# Side-chain replacements in a minibinder against a Nostoc CopG family regulator

A single valine was the most distinctive residue of the site on this target, a CopG family transcriptional regulator from Nostoc. The starting binder, 75 residues long, gathered aliphatic side chains around that valine and hydrogen-bonded to its backbone. All structures and effects on binding described here were computational calls, and none was measured.

Target sequence, possibly one domain of the protein: MRLDTAEEQAFQAAIDTMGLTQQEEVMEIVTSWGEKAAQKTREEIALNLLREGIATEVVVRVTGLTQQQVQQLQTQLTQEN

Starting binder: SMKEKIRQLEIRANKVLARLLKKHIKNLERILSILKNDASVKVSQAIIEQVEGHIRQAKRALKTTQQAIKSLEAQ

Co-folded model of the target and the binder:
């Protein structure tokens, strides 16, 4: 399966077109993954604080999650029991 | 070339990841400080060890990421 000169140039141009738009999409995916992993870790800590009976307003202060996020986690715990 | 463009993208992606890891470690260290030093917050040793474990894991990931950047830049 050999590419002639025109096909090689079209392939190279497609590679070169993998430019700012595709790079920006990759960078958004990496950023989203990192932020989701960090958020999941904070949520795991918050859940354990709630399981030990720590008040929701203290969990908010410690973890930096919002009040709404902590209340959602608390609801999750009561539904899992 | 495509190979060079991919390498540069890998470097950029790893640099973003390193920045996010540094931010995450800083936040975990703040949480740990509150758990250890705020008398109004009384938690089991297990939670403290959990947070310390998360910090160790994130620091290992940061070192791996920084090593990948150095390797890619040496190519």
């Amino acid at each position: 399966m050999r590419l002639d000169t025109a096909e090689e140039q079209a392939f190279q141009a497609a590679i070169d077109t993998m430019g700012l738009t595709q790079q920006e999409e990759v960078m958004e995916i990496v950023t989203s993954w990192g932020e989701k992993a960090a958020q999941k870790t904070r949520e795991e800590i918050a859940l354990n604080l709630l399981r030990e009976g720590i008040a929701t307003e203290v969990v908010v202060r410690v973890t930096g999650l919002t009040q709404q996020q902590v209340q959602q986690l608390q609801t999750q715990l009561t539904q899992e029991n | 070339s495509m190979k060079e463009k991919i390498r540069q993208l890998e470097i950029r992606a790893n640099k973003v990841l390193a920045r996010l890891l540094k931010k995450h470690i800083k936040n975990l260290e703040r949480i740990l400080s509150i758990l250890k030093n705020d008398a109004s917050v009384k938690v089991s040793q297990a939670i403290i060890e959990q947070v310390e474990g998360h910090i160790r894991q994130a620091k290992r990931a940061l070192k791996t990421t920084q090593q990948a950047i150095k390797s890619l830049e040496a190519q």

The binder's first helix ran from target I15 to that valine, V62. A loop then passed target R61 and E52, and the second helix returned along target I45. Each design was compared with the working design, the best one up to that point.

## L17R

Carrying L17R, the complex appeared more stable in the prediction than the starting one. The leucine, in the first helix, had no steady partner, whereas arginine formed a salt bridge with target E7. A longer, polar-tipped side chain probably suited the target's acidic N-terminal stretch. This became the working design.

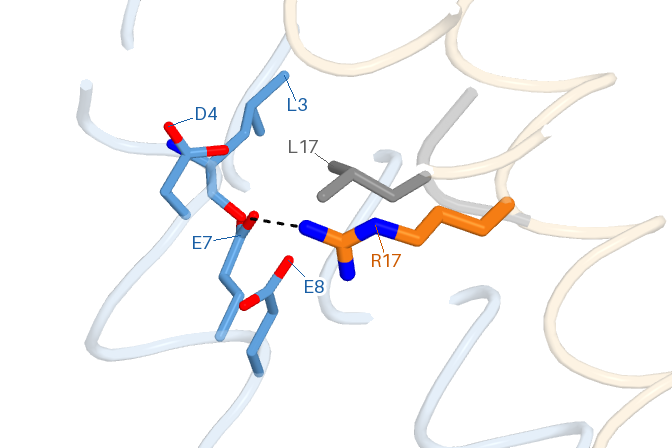
L17R near target L3, D4, E7 and E8, with the old side chain gray, the new one orange and target residues blue. These views use one predicted model apiece and draw its polar contacts as dashes; a bond that most other predictions lack is treated as absent in the text.

## L21F/I31V

With L21F/I31V in the first helix, predicted affinity decreased, and the pair was dropped. Neither leucine nor phenylalanine at 21 held a steady contact. I31 had touched target V62 and T63, while the shorter valine reached only V62. Thinner packing may have contributed, though neither replacement was tested alone.

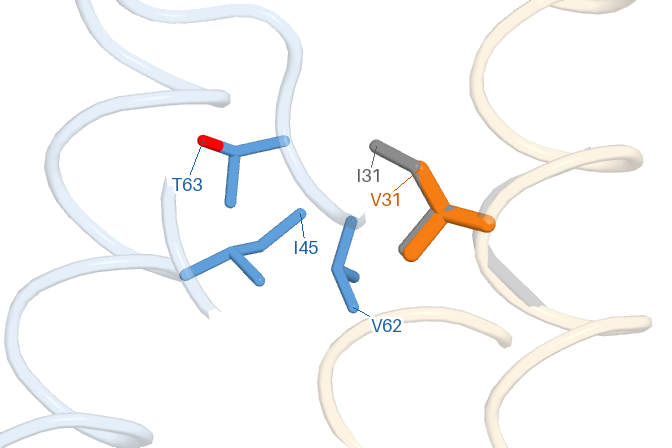
I31V beside target I45, V62 and T63.

## H24N/S44D

The H24N/S44D variant was predicted to bind far worse and was discarded. H24, in the first helix, had rested on target A38 and T41, and asparagine kept only A38. In the loop, S44 had hydrogen-bonded to target E52 through both backbone and side chain. Aspartate lost those bonds and placed a negative charge beside the glutamate. Either change could have been costly.

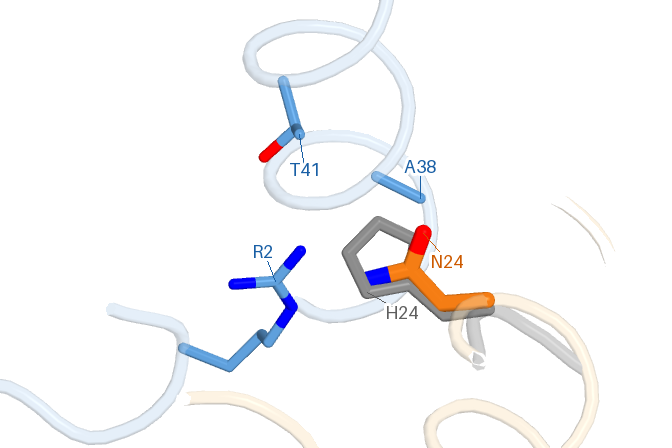
H24N with target R2, A38 and T41.

## A61F

With A61F applied, modelled binding was maintained, and the working design stood. Neither alanine nor phenylalanine at this second-helix position engaged the target steadily, so the added ring apparently had nothing to grip.

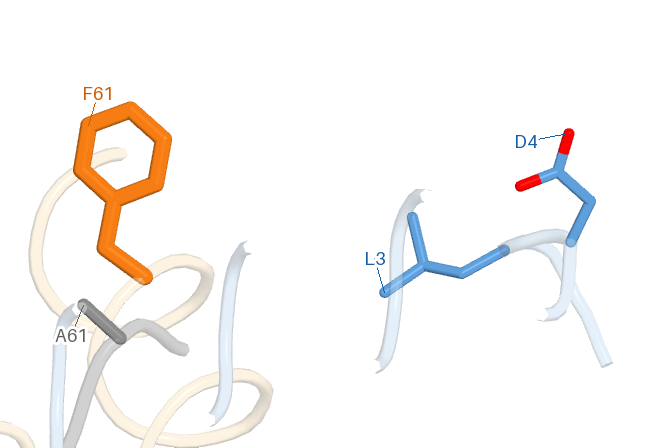
A61F with target L3 and D4.

## Q50T/V51L

Carrying Q50T/V51L in the second helix, the modelled complex looked far less stable, and the pair was rejected. Q50 had leaned on target I45 and hydrogen-bonded to N48, which threonine only grazed. Leucine at 51 still met I45, but binder H54 lost its contact there. The shorter reach at 50, the extra bulk at 51, or both may have disturbed this patch.

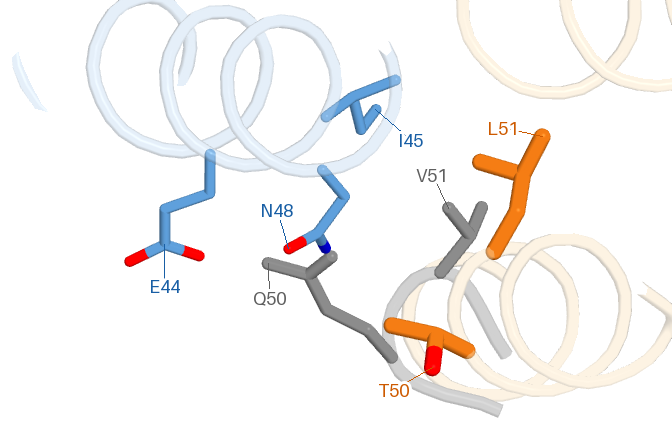
Q50T/V51L against target E44, I45 and N48.

## L9F/D38E

For L9F/D38E, predicted affinity stayed put, and neither replacement was kept. L9, in the first helix, had lain against target Q23 and M27, and phenylalanine added I15, M18 and V26. Glutamate preserved the loop's salt bridge to target R61. Binder V16, I31 and V41 each lost some packing, perhaps offsetting the ring's wider coverage.

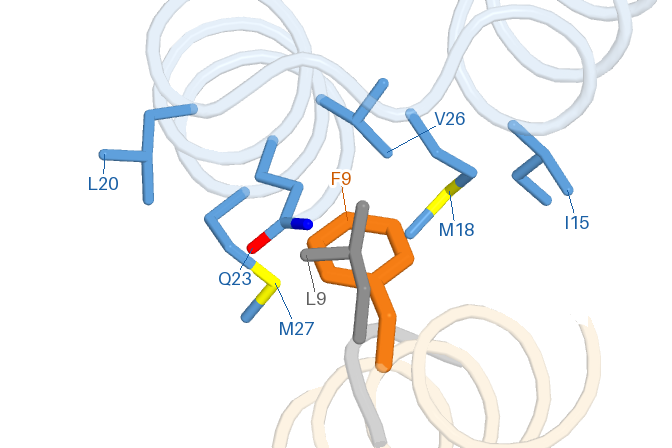
L9F among target I15, M18, L20, Q23, V26 and M27.

## M2K/I6P

The M2K/I6P variant brought no predicted gain or loss and was set aside. Neither position, at the start of the first helix, had a steady partner before or after. Even proline was tolerated, plausibly because it disrupts less near a helix's beginning.

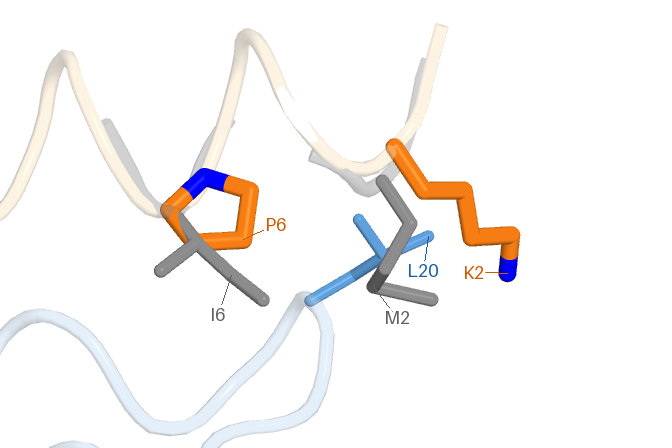
M2K/I6P near target L20.

## H24W

With H24W applied, predicted binding was sharply reduced, so histidine stayed. Tryptophan retained target A38 and T41 and also reached M1 and R42. Elsewhere, binder L20 lost target T31, I31 lost T63 and V41 lost V62. The larger ring probably pushed the binder out of its close fit.

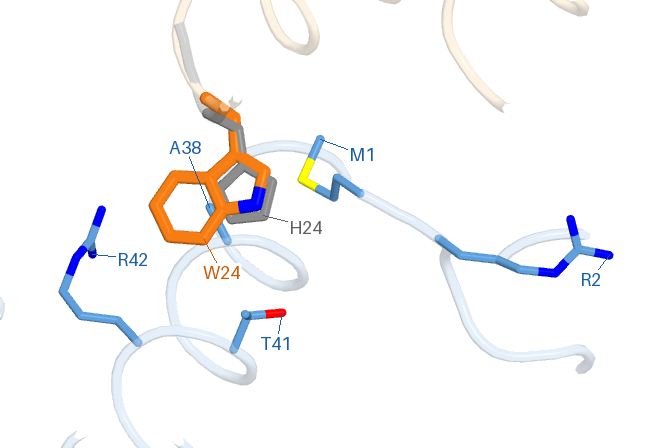
H24W among target M1, R2, A38, T41 and R42.

## R12E/A13N

Carrying R12E/A13N in the first helix, the complex appeared far less stable in the model, and the pair was dropped. R12 had hydrogen-bonded to target Q23 and lain across M27, while glutamate held nothing steadily. A13 had touched target F11, and asparagine merely brushed M27 and V30. Losing arginine's reach and putting an amide beside a hydrophobic patch were both plausible costs.

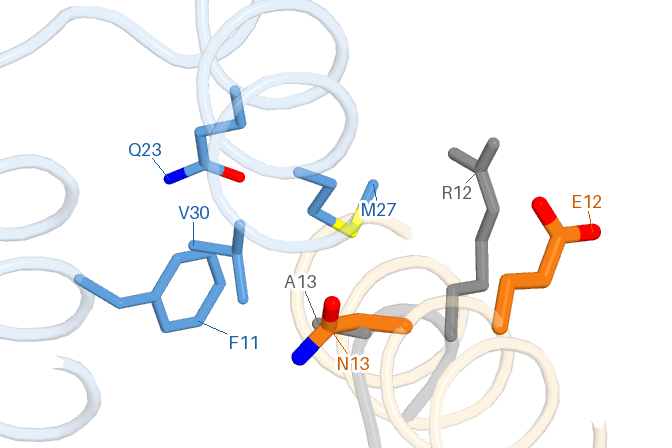
R12E/A13N with target F11, Q23, M27 and V30.

## L35H

With L35H, computed affinity fell steeply, and leucine was retained. Near the end of the first helix, it had pressed on target V62, whereas histidine found no steady partner. Binder I31 and V41 also came off V62, suggesting that a polar ring unsettled the whole aliphatic cluster.

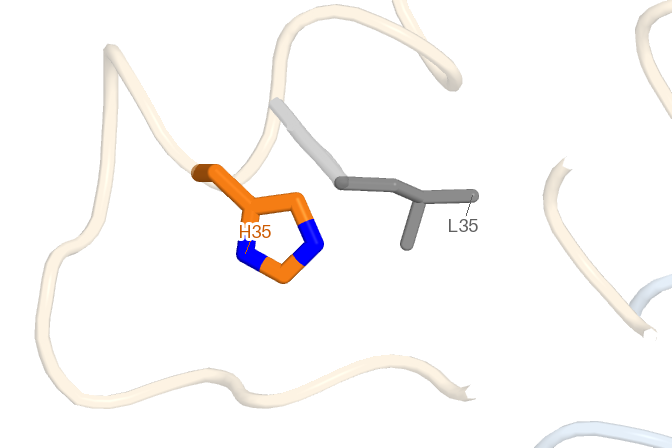
L35H, with the old binder laid onto the new pose and no target residue close enough to draw.

## H24W/V41Y

The H24W/V41Y variant was expected to bind far worse and was discarded. Tryptophan again added target M1 and R42 while binder L20 and I31 lost packing. In the loop, V41 had bridged target V58 and V62, but tyrosine kept only V58. Since H24W alone had carried a large penalty, tyrosine's share remained unknown.

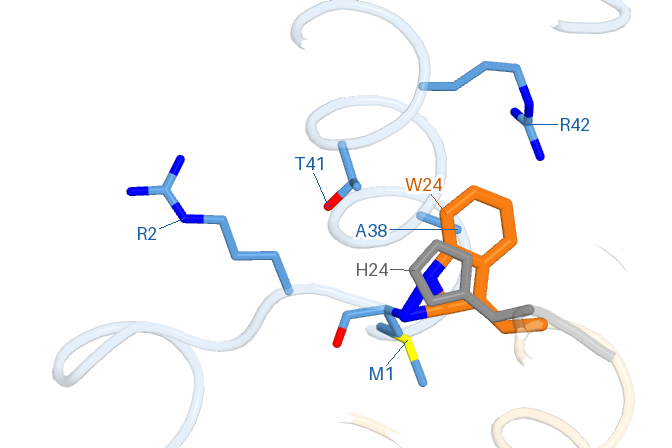
H24W with target M1, R2, A38, T41 and R42.

## E10R/N27D

With E10R/N27D applied to the first helix, predicted binding was enhanced, and this became the working design. E10 had lacked a steady partner, while arginine lay on target I15 and formed a salt bridge with D16. N27 had only skimmed target R42 and T63, and aspartate paired with R42. Binder L21 and H24 also picked up target M1. Both new charges complemented the target, but their contributions could not be separated.

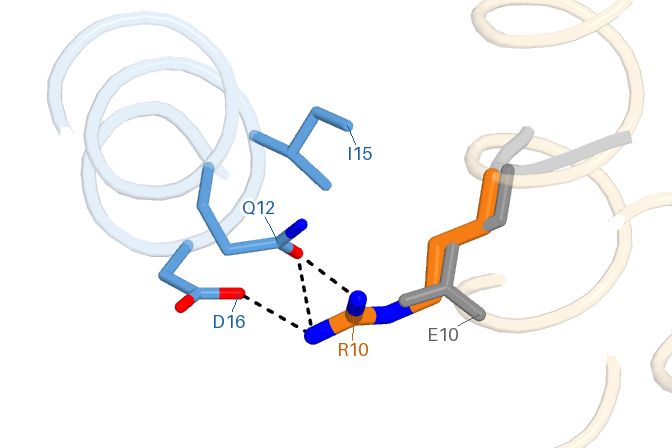
E10R beside target Q12, I15 and D16.

## I6F/R10Y

Carrying I6F/R10Y, the modelled complex appeared as stable as the working design, which stood. Position 6, which by now touched target L20, switched to F11 and I15 as phenylalanine. Tyrosine at 10 gave up target I15 and the D16 salt bridge, only grazing F11. Either that bridge mattered little or the new aromatic packing compensated.

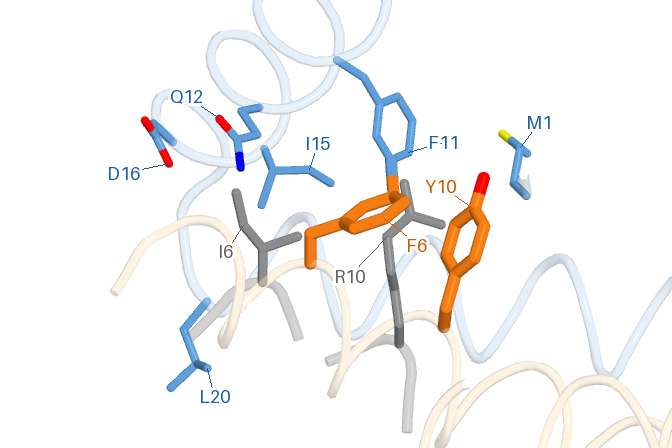
I6F/R10Y with target M1, F11, Q12, I15, D16 and L20.

## A13G

For A13G, predicted affinity held level, and alanine stayed. Its methyl group had rested on target I15 in the working design, while glycine made only glancing contact with F11, M27 and V30. That small hydrophobic contact appeared dispensable.

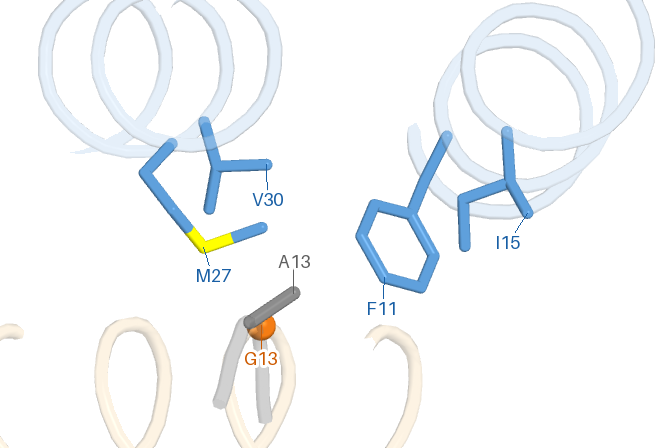
A13G near target F11, I15, M27 and V30.

## K5T/R17Y

The K5T/R17Y variant showed no computed gain or loss and was not adopted. Threonine kept the contact K5 had with target L20. R17, by then lying on target L3 and F11 and paired with E8, gave way to a tyrosine touching M1. Reaching the target's N-terminal stretch may therefore have mattered more than any particular salt bridge.

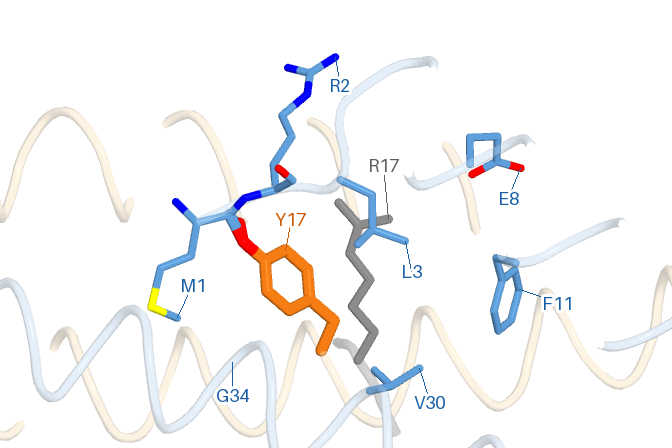
R17Y with target M1, R2, L3, E8, F11, V30 and G34.

## I34L/D38V

With I34L/D38V applied, modelled binding was reduced, and the pair was dropped. Leucine at 34 still touched target V62, but valine at 38 lost the R61 salt bridge and scarcely reached V58 or V62. Binder R30 also lost its hydrogen bond to the V62 backbone. The earlier tolerance of glutamate fitted a preference for an acid at 38, although I34L may have contributed.

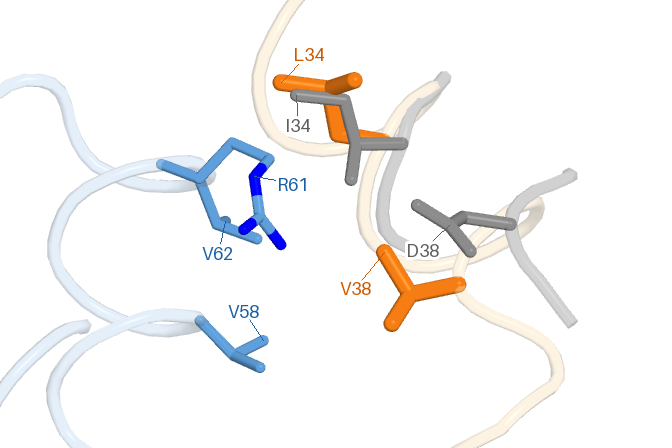
I34L/D38V against target V58, R61 and V62.

## A13P/Q50N

Carrying A13P/Q50N, the predicted complex was about as stable as the working design, so nothing was carried forward. Proline kept target I15 and added V26 and M27, though binder R12 lost its bond to Q23. Asparagine at 50 traded target I45 and N48 for a hydrogen bond to E44. The contacts did not explain why a proline within the helix was tolerated.

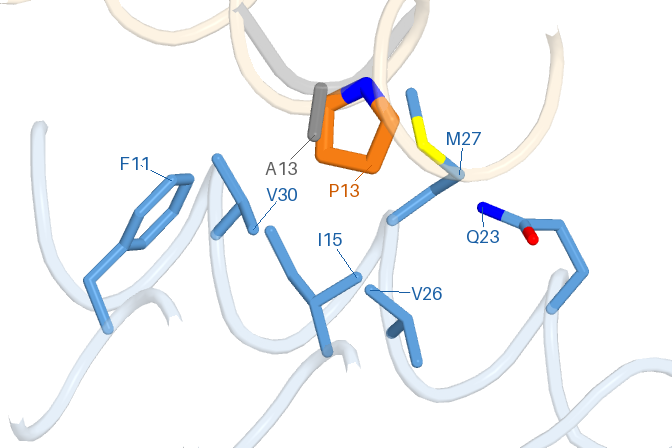
A13P among target F11, I15, Q23, V26, M27 and V30.

## V43I

With V43I in the loop, predicted affinity decreased, and valine stayed. Both side chains met target I54, but binder V41 lost target V58, and H24 lost its bond to the M1 backbone. The extra carbon may have nudged a snugly fitting loop.

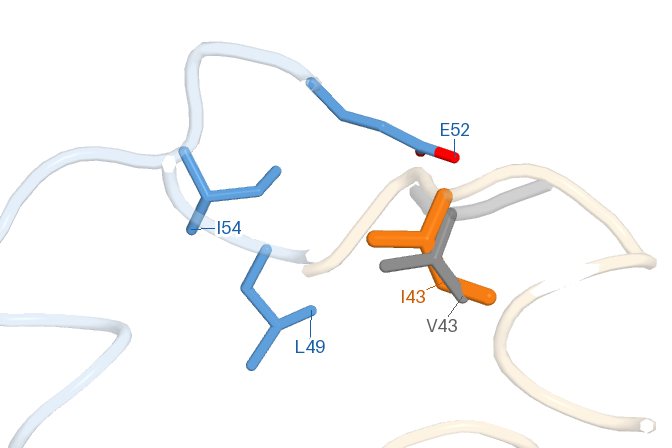
V43I beside target L49, E52 and I54.

## I47L/Q50I

The I47L/Q50I variant was predicted to bind about equally well and was set aside. Leucine at 47 kept the contacts with target N48, L49 and E52. Isoleucine at 50 lost I45 and the N48 hydrogen bond, while binder H54 gained a bond to target E44. Glutamine thus seemed replaceable, which cast suspicion on V51L in the earlier Q50T/V51L design without isolating it.

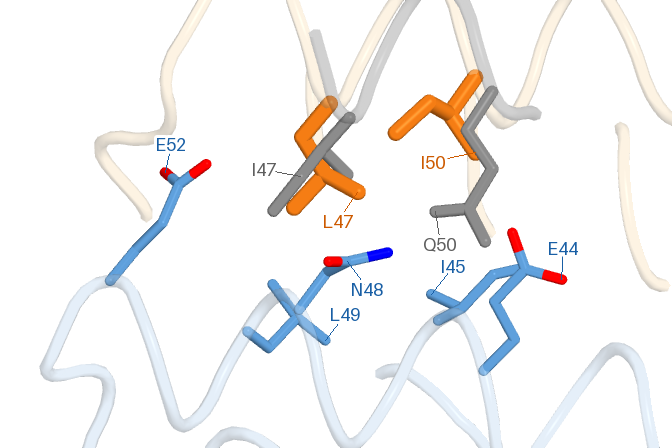
I47L/Q50I with target E44, I45, N48, L49 and E52.

## The final design

The best design overall carried E10R/L17R/N27D and was predicted to bind far better than the start, with a confidently modelled interface.

Final sequence: SMKEKIRQLRIRANKVRARLLKKHIKDLERILSILKNDASVKVSQAIIEQVEGHIRQAKRALKTTQQAIKSLEAQ

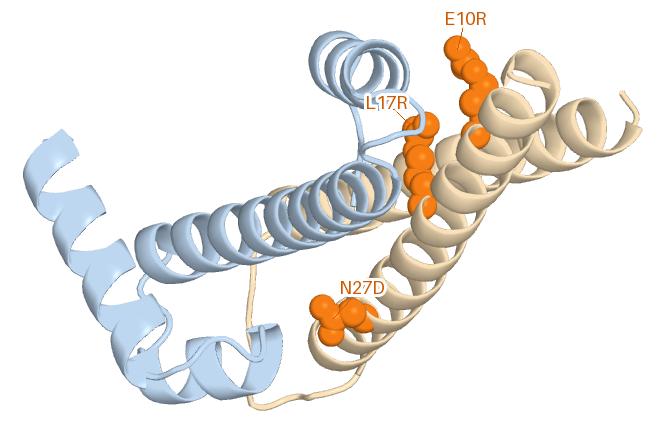
The whole final complex, with the target pale blue, the binder pale orange and side chains that differ from the start as orange spheres.

## What the target wants

The predictions favored keeping a close-fitting core. Binder I31, I34 and L35 supplied aliphatic packing around target V62, and V41 and V43 covered target V58 and I54. I47, V51 and H54 lay along the target helix bearing T41, I45 and L49. Histidine suited binder position 24, against target A38 and T41.

Around that core, the favored design offered complementary polar groups: arginines at 10 and 17 toward target D16 and E8, acids at 27 and 38 toward target R42 and R61, R12 toward target Q23, and S44 toward target E52. Tyrosine was tolerated at 10 and 17, and binder positions 2, 5, 6, 9 and 61 also accepted the replacements tried.

The clearest things to avoid, each tested alone, were tryptophan at 24, histidine at 35 and isoleucine at 43. Paired replacements also argued, less directly, against an acid at 12 or 44, added bulk at 51 and removal of the acid at 38. Larger side chains that touched more of the target did not by themselves improve predicted binding.